Researcher: The target is a glyoxalase-like domain-containing protein from Pseudomonadota: MEIDHIFICVNDDGRGADALKALGLVEGTPNVHPGQGTANRRFFFRNSFIELLHLTDESEAQSQLTAPTRLFDRLKCADGIAAPFGVCFRPSTVGEKPIFPVWEYRPVYLPTALKVEVGYAPISEPMWFFLSFAKRPDEAPIERAQPFEHSTGFREITSVRVTTPNSQAFSTPGNCANQLKGFEIVHGDEHLVVLEIDHGASGQTQDFRPGFPMVMNW

The starting nanobody is: DVQLVESGGGLVQPGGSLRLSCAASGFTVSDRLMGWFRQAPGKEREFIGAISADDGIPYYAVSEKGRFTISRDNSKNTLYLQMNSLRPEDTAVYYCAAQDFEYDSGYFDMRNYWGQGTLVTVSS

Structure prediction before any mutation:
Amino acid sequence: MEIDHIFICVNDDGRGADALKALGLVEGTPNVHPGQGTANRRFFFRNSFIELLHLTDESEAQSQLTAPTRLFDRLKCADGIAAPFGVCFRPSTVGEKPIFPVWEYRPVYLPTALKVEVGYAPISEPMWFFLSFAKRPDEAPIERAQPFEHSTGFREITSVRVTTPNSQAFSTPGNCANQLKGFEIVHGDEHLVVLEIDHGASGQTQDFRPGFPMVMNW
Amino acid sequence: DVQLVESGGGLVQPGGSLRLSCAASGFTVSDRLMGWFRQAPGKEREFIGAISADDGIPYYAVSEKGRFTISRDNSKNTLYLQMNSLRPEDTAVYYCAAQDFEYDSGYFDMRNYWGQGTLVTVSS
């Protein structure tokens, strides 16, 4: 099991995505999520991508179908308790299943044969989920490939660290994720995602706060 | 091969109505998420709404709720967009889209198959 992507909830009229473009990242195609009340802007690397997720319809985000994901709480993040993140996993080997217990989320925007498998965790942890059908961006056919080559020379997200201000023991998905190479969740003072690009070989850092809660090291 | 052909565009006066059609081939319209987008001159493509696969439940962009209706006819393998109370700002090329899932054996991306578009002009 490996990281497919990270989403970060934003309510910033696109300023976070504009900041990533100003750094030199090429933007991929955006998605809309009918029935979920969200849309995104995406930035791809060879192995994974960054998703900036925003609210488009509060009624859909609070619908009976979507409410169990608690995406609305994450997107509002009004009290600082809800983690404004999701961590998506994919198979490392054909037919691999989630290494933690899941419930099935079947959003309207997926074909009926597909599902999102969501872990059980408190709202103070990321949304932990698994996509059995997801693959690396650099494995896509040429006619469907997202732009993952950047003027910066960035290639891969080599590590992800998530910080949560919650002092409780991590959930089963959180503990399982901590066993993976290149991922950790730790306690800290605030919600934050720290990405390492290309093993941090260049010794550079960009802090996107207060715009959105991400630090990128390369 | 998936193909989508839009029709029914044309010139209409403000306050008028128009029904667009999207004839699909290469798949069954109830097997995929399908939707309507539009692109005004010099602007990005804008999402109008979508209709779910099996259940046929429509979902609309917040700005378009109440004026536009998405439906489908499975016997004709056709998607429709009924537009009412048209305004000059609705002038655009309208595109039908079908979710492209089956191409890459589980590669999930809302990148769609598109039709060629049909022009709607709302002008007095």

Modeller: Every structure and outcome here is a computer prediction, with nothing measured in a lab.

Researcher: What does the binder replacement Tyr59Asn do?

Modeller: It is predicted to be very harmful. In CDR2, Tyr59 rests against target Pro34, Gly35, Glu60 and Val108. With asparagine no reliable pose emerges, perhaps because a small amide cannot cover this largely nonpolar patch.

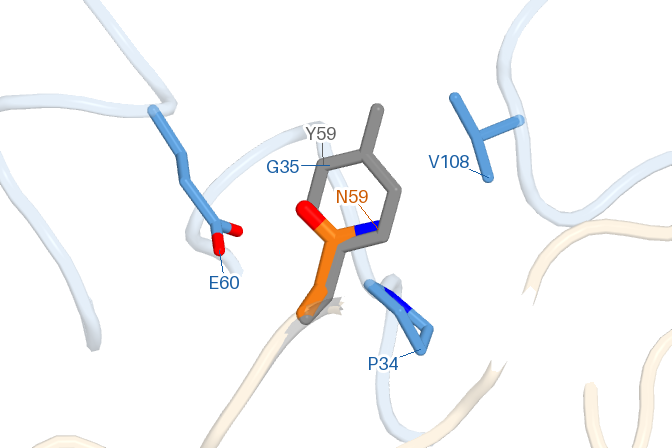
Tyr59Asn, with the old side chain gray, the new one orange, and target Pro34, Gly35, Glu60 and Val108 blue. These views use one predicted model apiece and draw its polar contacts as dashes; some don't hold up in repeat predictions, and the text doesn't count them.

Researcher: And Leu33Lys/Gly106Gln/Phe108Leu/Arg111Ala?

Modeller: The prediction is strongly harmful, with no dependable pose. Leu33 in CDR1 normally meets target Tyr109, and Phe108 in CDR3 meets target Leu110 and Phe133. Adding charge and removing a ring may spoil that hydrophobic packing, though no replacement is isolated.

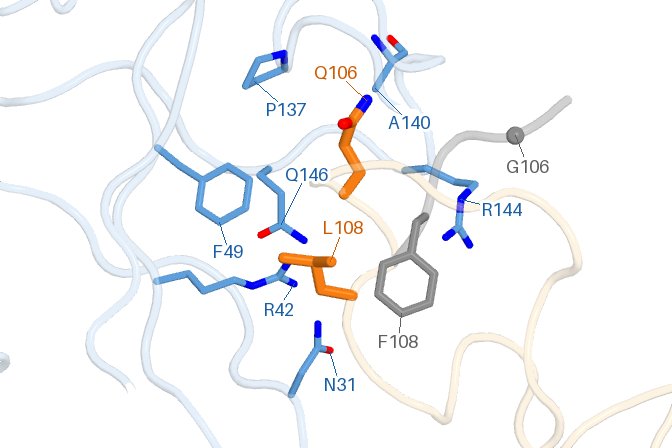
Phe108Leu/Gly106Gln, with target Asn31, Arg42 and Arg144.

Researcher: What about Leu33Ile/Asp54Leu/Asp100Tyr/Arg111Asp?

Modeller: This round is predicted to be very harmful, leaving the binder's placement uncertain. Asp100 in CDR3 forms a salt bridge with target Arg144, which tyrosine cannot reproduce. That is one possible cause.

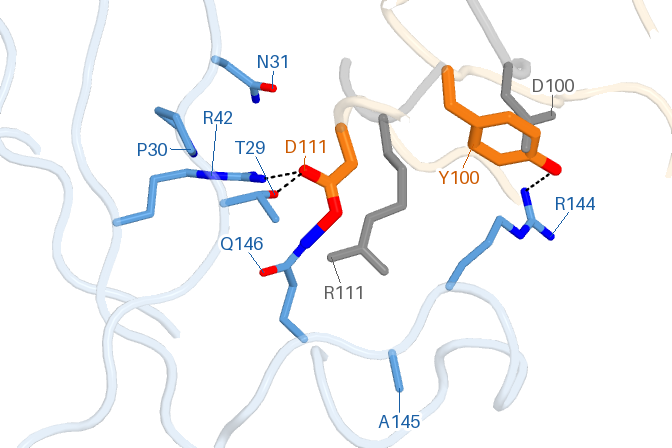
Arg111Asp/Asp100Tyr, with target Thr29, Arg144 and Gln146.

Researcher: How does Tyr59Phe/Ser105Leu fare?

Modeller: It comes out as severely harmful, without a credible pose. Phenylalanine keeps the ring that covers target Pro34 but lacks the hydroxyl, while Ser105 in CDR3 only grazes target Lys135. Either the missing hydroxyl or the greasy leucine could be responsible.

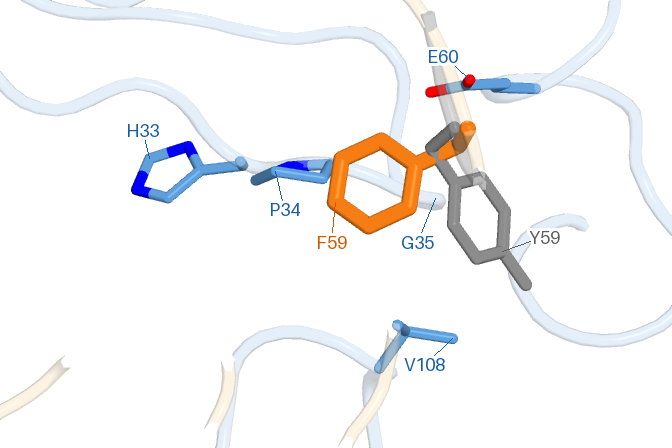
Tyr59Phe, with target Pro34, Gly35, Glu60 and Val108.

Researcher: And Leu33Tyr/Tyr59Asp?

Modeller: The pair is predicted to be very harmful, and no trustworthy complex results. Aspartate removes the ring and may repel target Glu60, while the larger residue at binder position 33 could crowd target Tyr109.

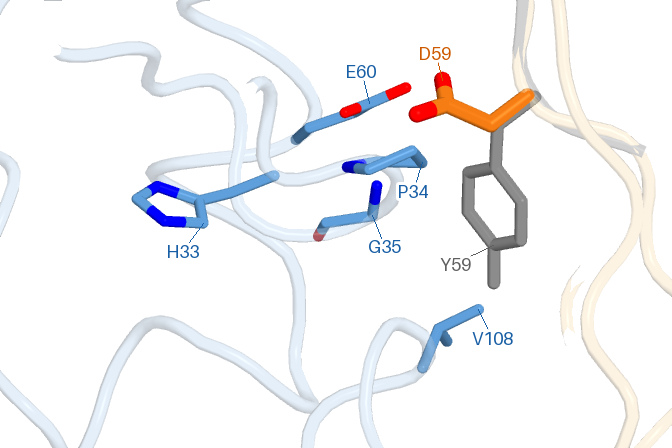
Tyr59Asp, with target His33, Pro34 and Glu60.

Researcher: What happens with Asp104Ser/Met110Ile?

Modeller: It is predicted to be helpful and becomes the running best. In CDR3, position 104 has no lasting target contact either way. Met110 lies against target Asn31 and Val32, with a backbone hydrogen bond to the former, whereas Ile110 only brushes them. Binder Tyr103 also loses its packing against target Pro141 and Arg144. These contacts do not explain the gain.

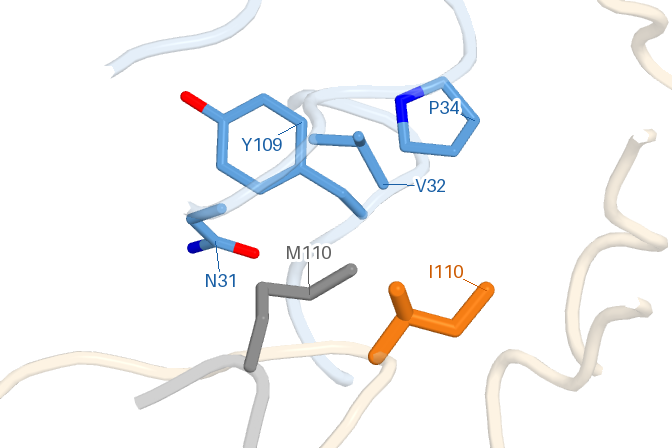
Met110Ile, with target Asn31, Val32, Pro34 and Tyr109.

Researcher: On that background, what about Gln99Asn/Asp100Glu/Ser104Asp/Gly106Arg?

Modeller: These CDR3 replacements are expected to be very harmful, with no reliable pose. Gln99 hydrogen-bonds to the backbone of target Tyr109, and Asp100 pairs with target Arg144. Changing side-chain length may misalign both, even with the chemistry preserved.

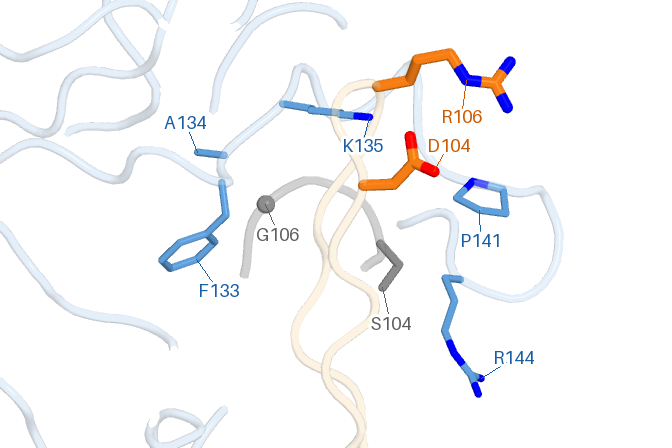
Gly106Arg/Ser104Asp, with target Phe133, Lys135 and Arg144.

Researcher: And Tyr59Lys/Ser105Lys/Gly106Leu/Asp109Trp?

Modeller: Strongly harmful is the prediction, and the pose is unresolved. The binder gives up both the Tyr59 ring and the acid of Asp109, in CDR3, which forms a salt bridge with target Arg42. Either loss could matter.

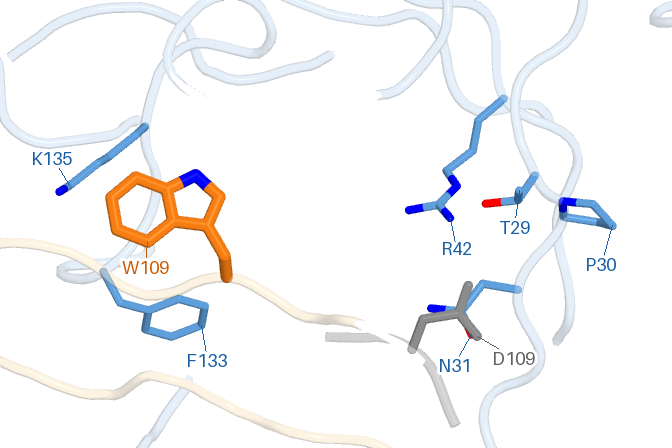
Asp109Trp, with target Thr29, Asn31 and Arg42.

Researcher: What does Leu33Pro/Gly106Asp/Tyr107Phe/Asp109Glu do?

Modeller: It is modelled as very harmful, with no convincing placement. Proline could distort the backbone where Leu33 meets target Pro34 and Tyr109. Glutamate keeps the charge facing target Arg42 but may be too long.

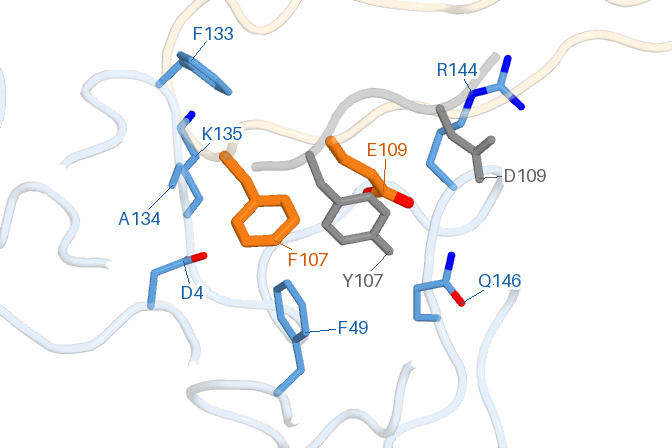
Tyr107Phe/Asp109Glu, with target Phe133, Arg144 and Gln146.

Researcher: How about Ala50Val/Tyr103Lys/Tyr107Leu/Asp109Thr?

Modeller: This set is predicted to be severely harmful and yields no dependable pose. Ala50 in CDR2 sits against target Pro34, where valine may be too bulky. The ring against target Phe133 and the charge facing target Arg42 also disappear.

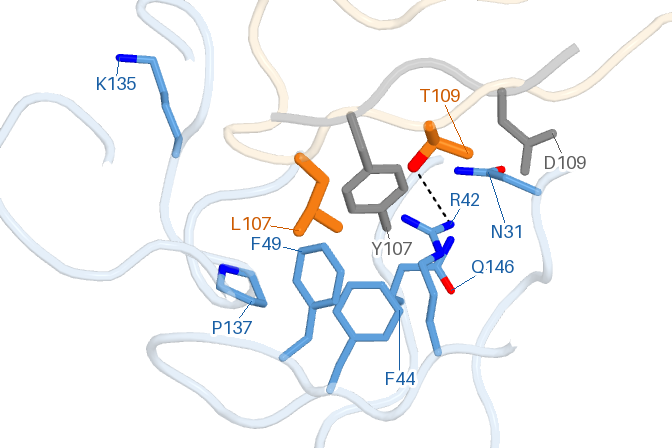
Tyr107Leu/Asp109Thr, with target Asn31, Arg42 and Phe44.

Researcher: And Phe101Arg/Tyr103His/Gly106Ala/Tyr107Gly?

Modeller: Together they are predicted to be helpful, and all are carried forward. The pose shifts. Arg101 lacks the old phenylalanine's contact with target Pro111, while position 103 leaves target Phe133 for Pro141 and Arg144, hydrogen-bonding to target Glu143. The backbone of Ala106 bonds to target Asn31 and His33, and that of binder Phe108 to the backbone of target Val32. Glycine at 107 may let CDR3 settle differently, but the credit belongs to the group.

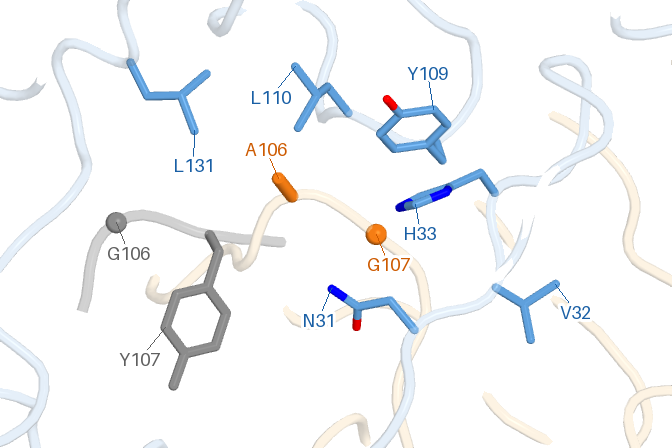
Tyr107Gly/Gly106Ala, with the old binder laid onto the new pose beside target Asn31, Val32 and His33.

Researcher: What about Arg111Phe?

Modeller: This replacement is predicted to be very helpful, giving a new running best. Arg111 in CDR3 lies against target Arg144 and hydrogen-bonds to it. Phe111 instead covers target Val32, joined by framework Phe37 as the pose shifts again. Binder Ala106 trades its backbone bonds for packing against target Lys135 and Arg136. Burying the valine under aromatic rings, and separating two positive charges, plausibly accounts for the gain.

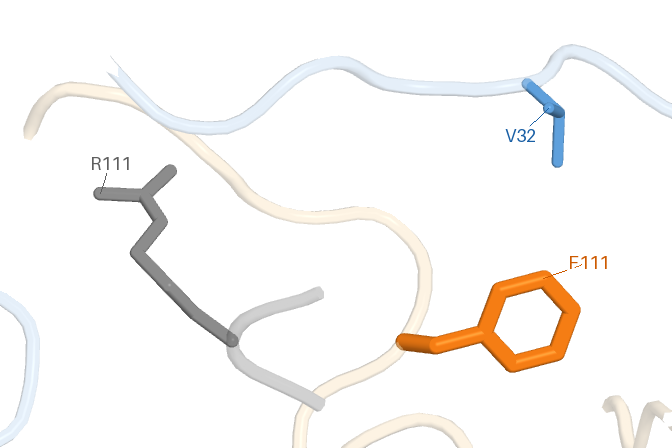
Arg111Phe, with the old binder laid onto the new pose beside target Val32.

Researcher: And Gln99Asn/Ile110Phe?

Modeller: The computed effect is very harmful. Gln99 bonds to the backbone of target Tyr109 and rests on target Pro111, but the shorter asparagine scarcely reaches them. Phe110 keeps isoleucine's contacts with target Asn31, His33 and Tyr109 and adds target Leu110. That points to the lost glutamine contacts, although strain from the larger ring remains possible.

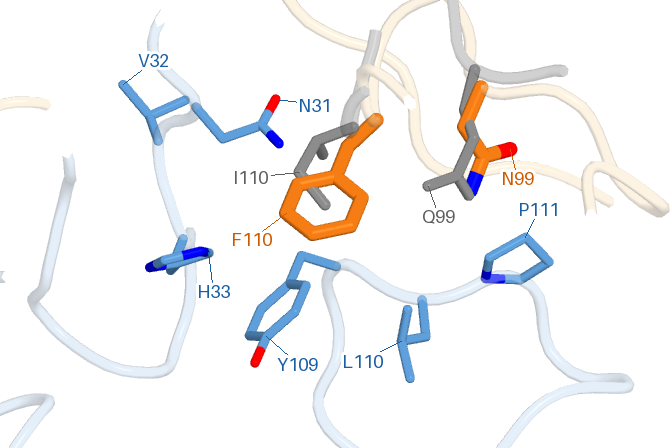
Ile110Phe/Gln99Asn, with target Asn31, His33, Tyr109 and Pro111.

Researcher: What does Tyr113Leu do?

Modeller: It is predicted to be harmless, leaving the running best unchanged. Tyr113 in CDR3 hydrogen-bonds to target Arg144, whereas leucine makes no lasting contact. The bond may be dispensable, or offset by binder Phe111 gaining contact with target Pro34.

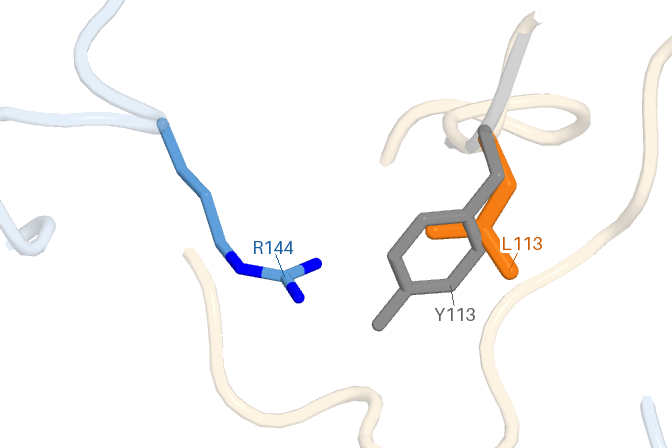
Tyr113Leu, with target Arg144.

Researcher: How does Tyr59Asp/Gln99Tyr/Phe111Tyr/Tyr113Gly fare?

Modeller: It comes out as strongly harmful, with no credible pose. It alters the side chains facing target Pro34, Tyr109, Val32 and Arg144 at once, so several lost contacts may add up.

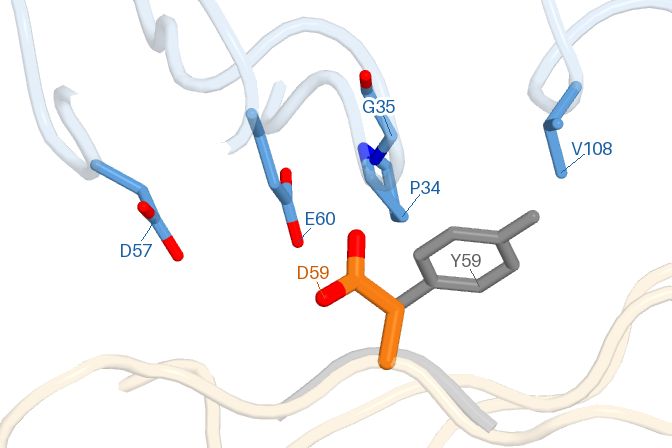
Tyr59Asp, with target Pro34, Asp57 and Glu60.

Researcher: And Ala106His?

Modeller: The prediction is harmless, with about the same result, so alanine stays. Ala106 touches target Lys135, Arg136, Pro137 and Ala140. Histidine meets target Lys135, Glu139, Ala140 and Pro141 and bonds to the glutamate's backbone, apparently an even exchange.

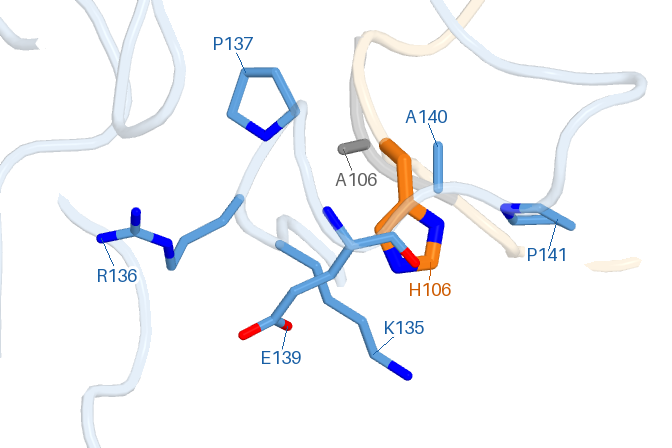
Ala106His, with target Lys135, Glu139, Ala140 and Pro141.

Researcher: Which design is best overall?

Modeller: The one carrying Phe101Arg/Tyr103His/Asp104Ser/Gly106Ala/Tyr107Gly/Met110Ile/Arg111Phe, predicted to be far better than the start, with a confidently modelled interface: DVQLVESGGGLVQPGGSLRLSCAASGFTVSDRLMGWFRQAPGKEREFIGAISADDGIPYYAVSEKGRFTISRDNSKNTLYLQMNSLRPEDTAVYYCAAQDREHSSAGFDIFNYWGQGTLVTVSS

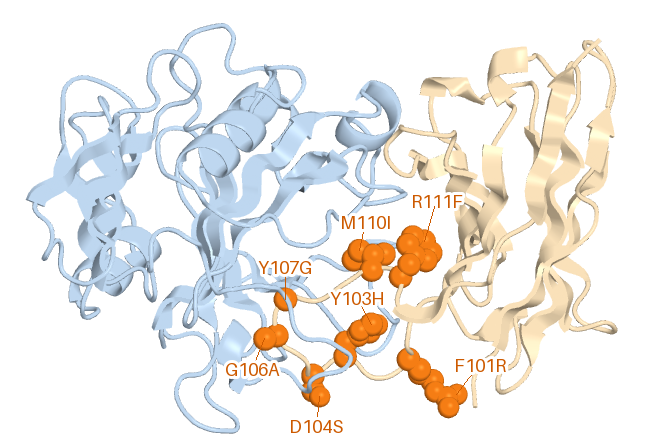
The whole final complex, with the target pale blue, the binder pale orange and side chains that differ from the start as orange spheres.

Researcher: What does this target want from a binder?

Modeller: The predictions favor hydrophobic cover for target Val32 and Pro34, supplied by binder Phe37, Phe47, Ala50, Tyr59 and Phe111. Single replacements directly support tyrosine at 59 and phenylalanine at 111. Binder Leu33 and Ile110 add aliphatic packing against target Tyr109, and binder Phe108 covers target Leu110 and Phe133.

They also appear to favor a glutamine at binder position 99 that reaches the backbone of target Tyr109, and aspartates at 100 and 109 facing target Arg144 and Arg42. A compact Gly107 may help the CDR3 backbone hydrogen-bond to target Asn31, Arg42 and Gln146. These preferences rest on contacts and grouped replacements, so they are less certain.

Binder positions 106 and 113 tolerate histidine and leucine, respectively. The predictions argue against replacing Tyr59 and, more tentatively, against shortening Gln99, disturbing Leu33 or altering either aspartate, even with a chemically similar residue.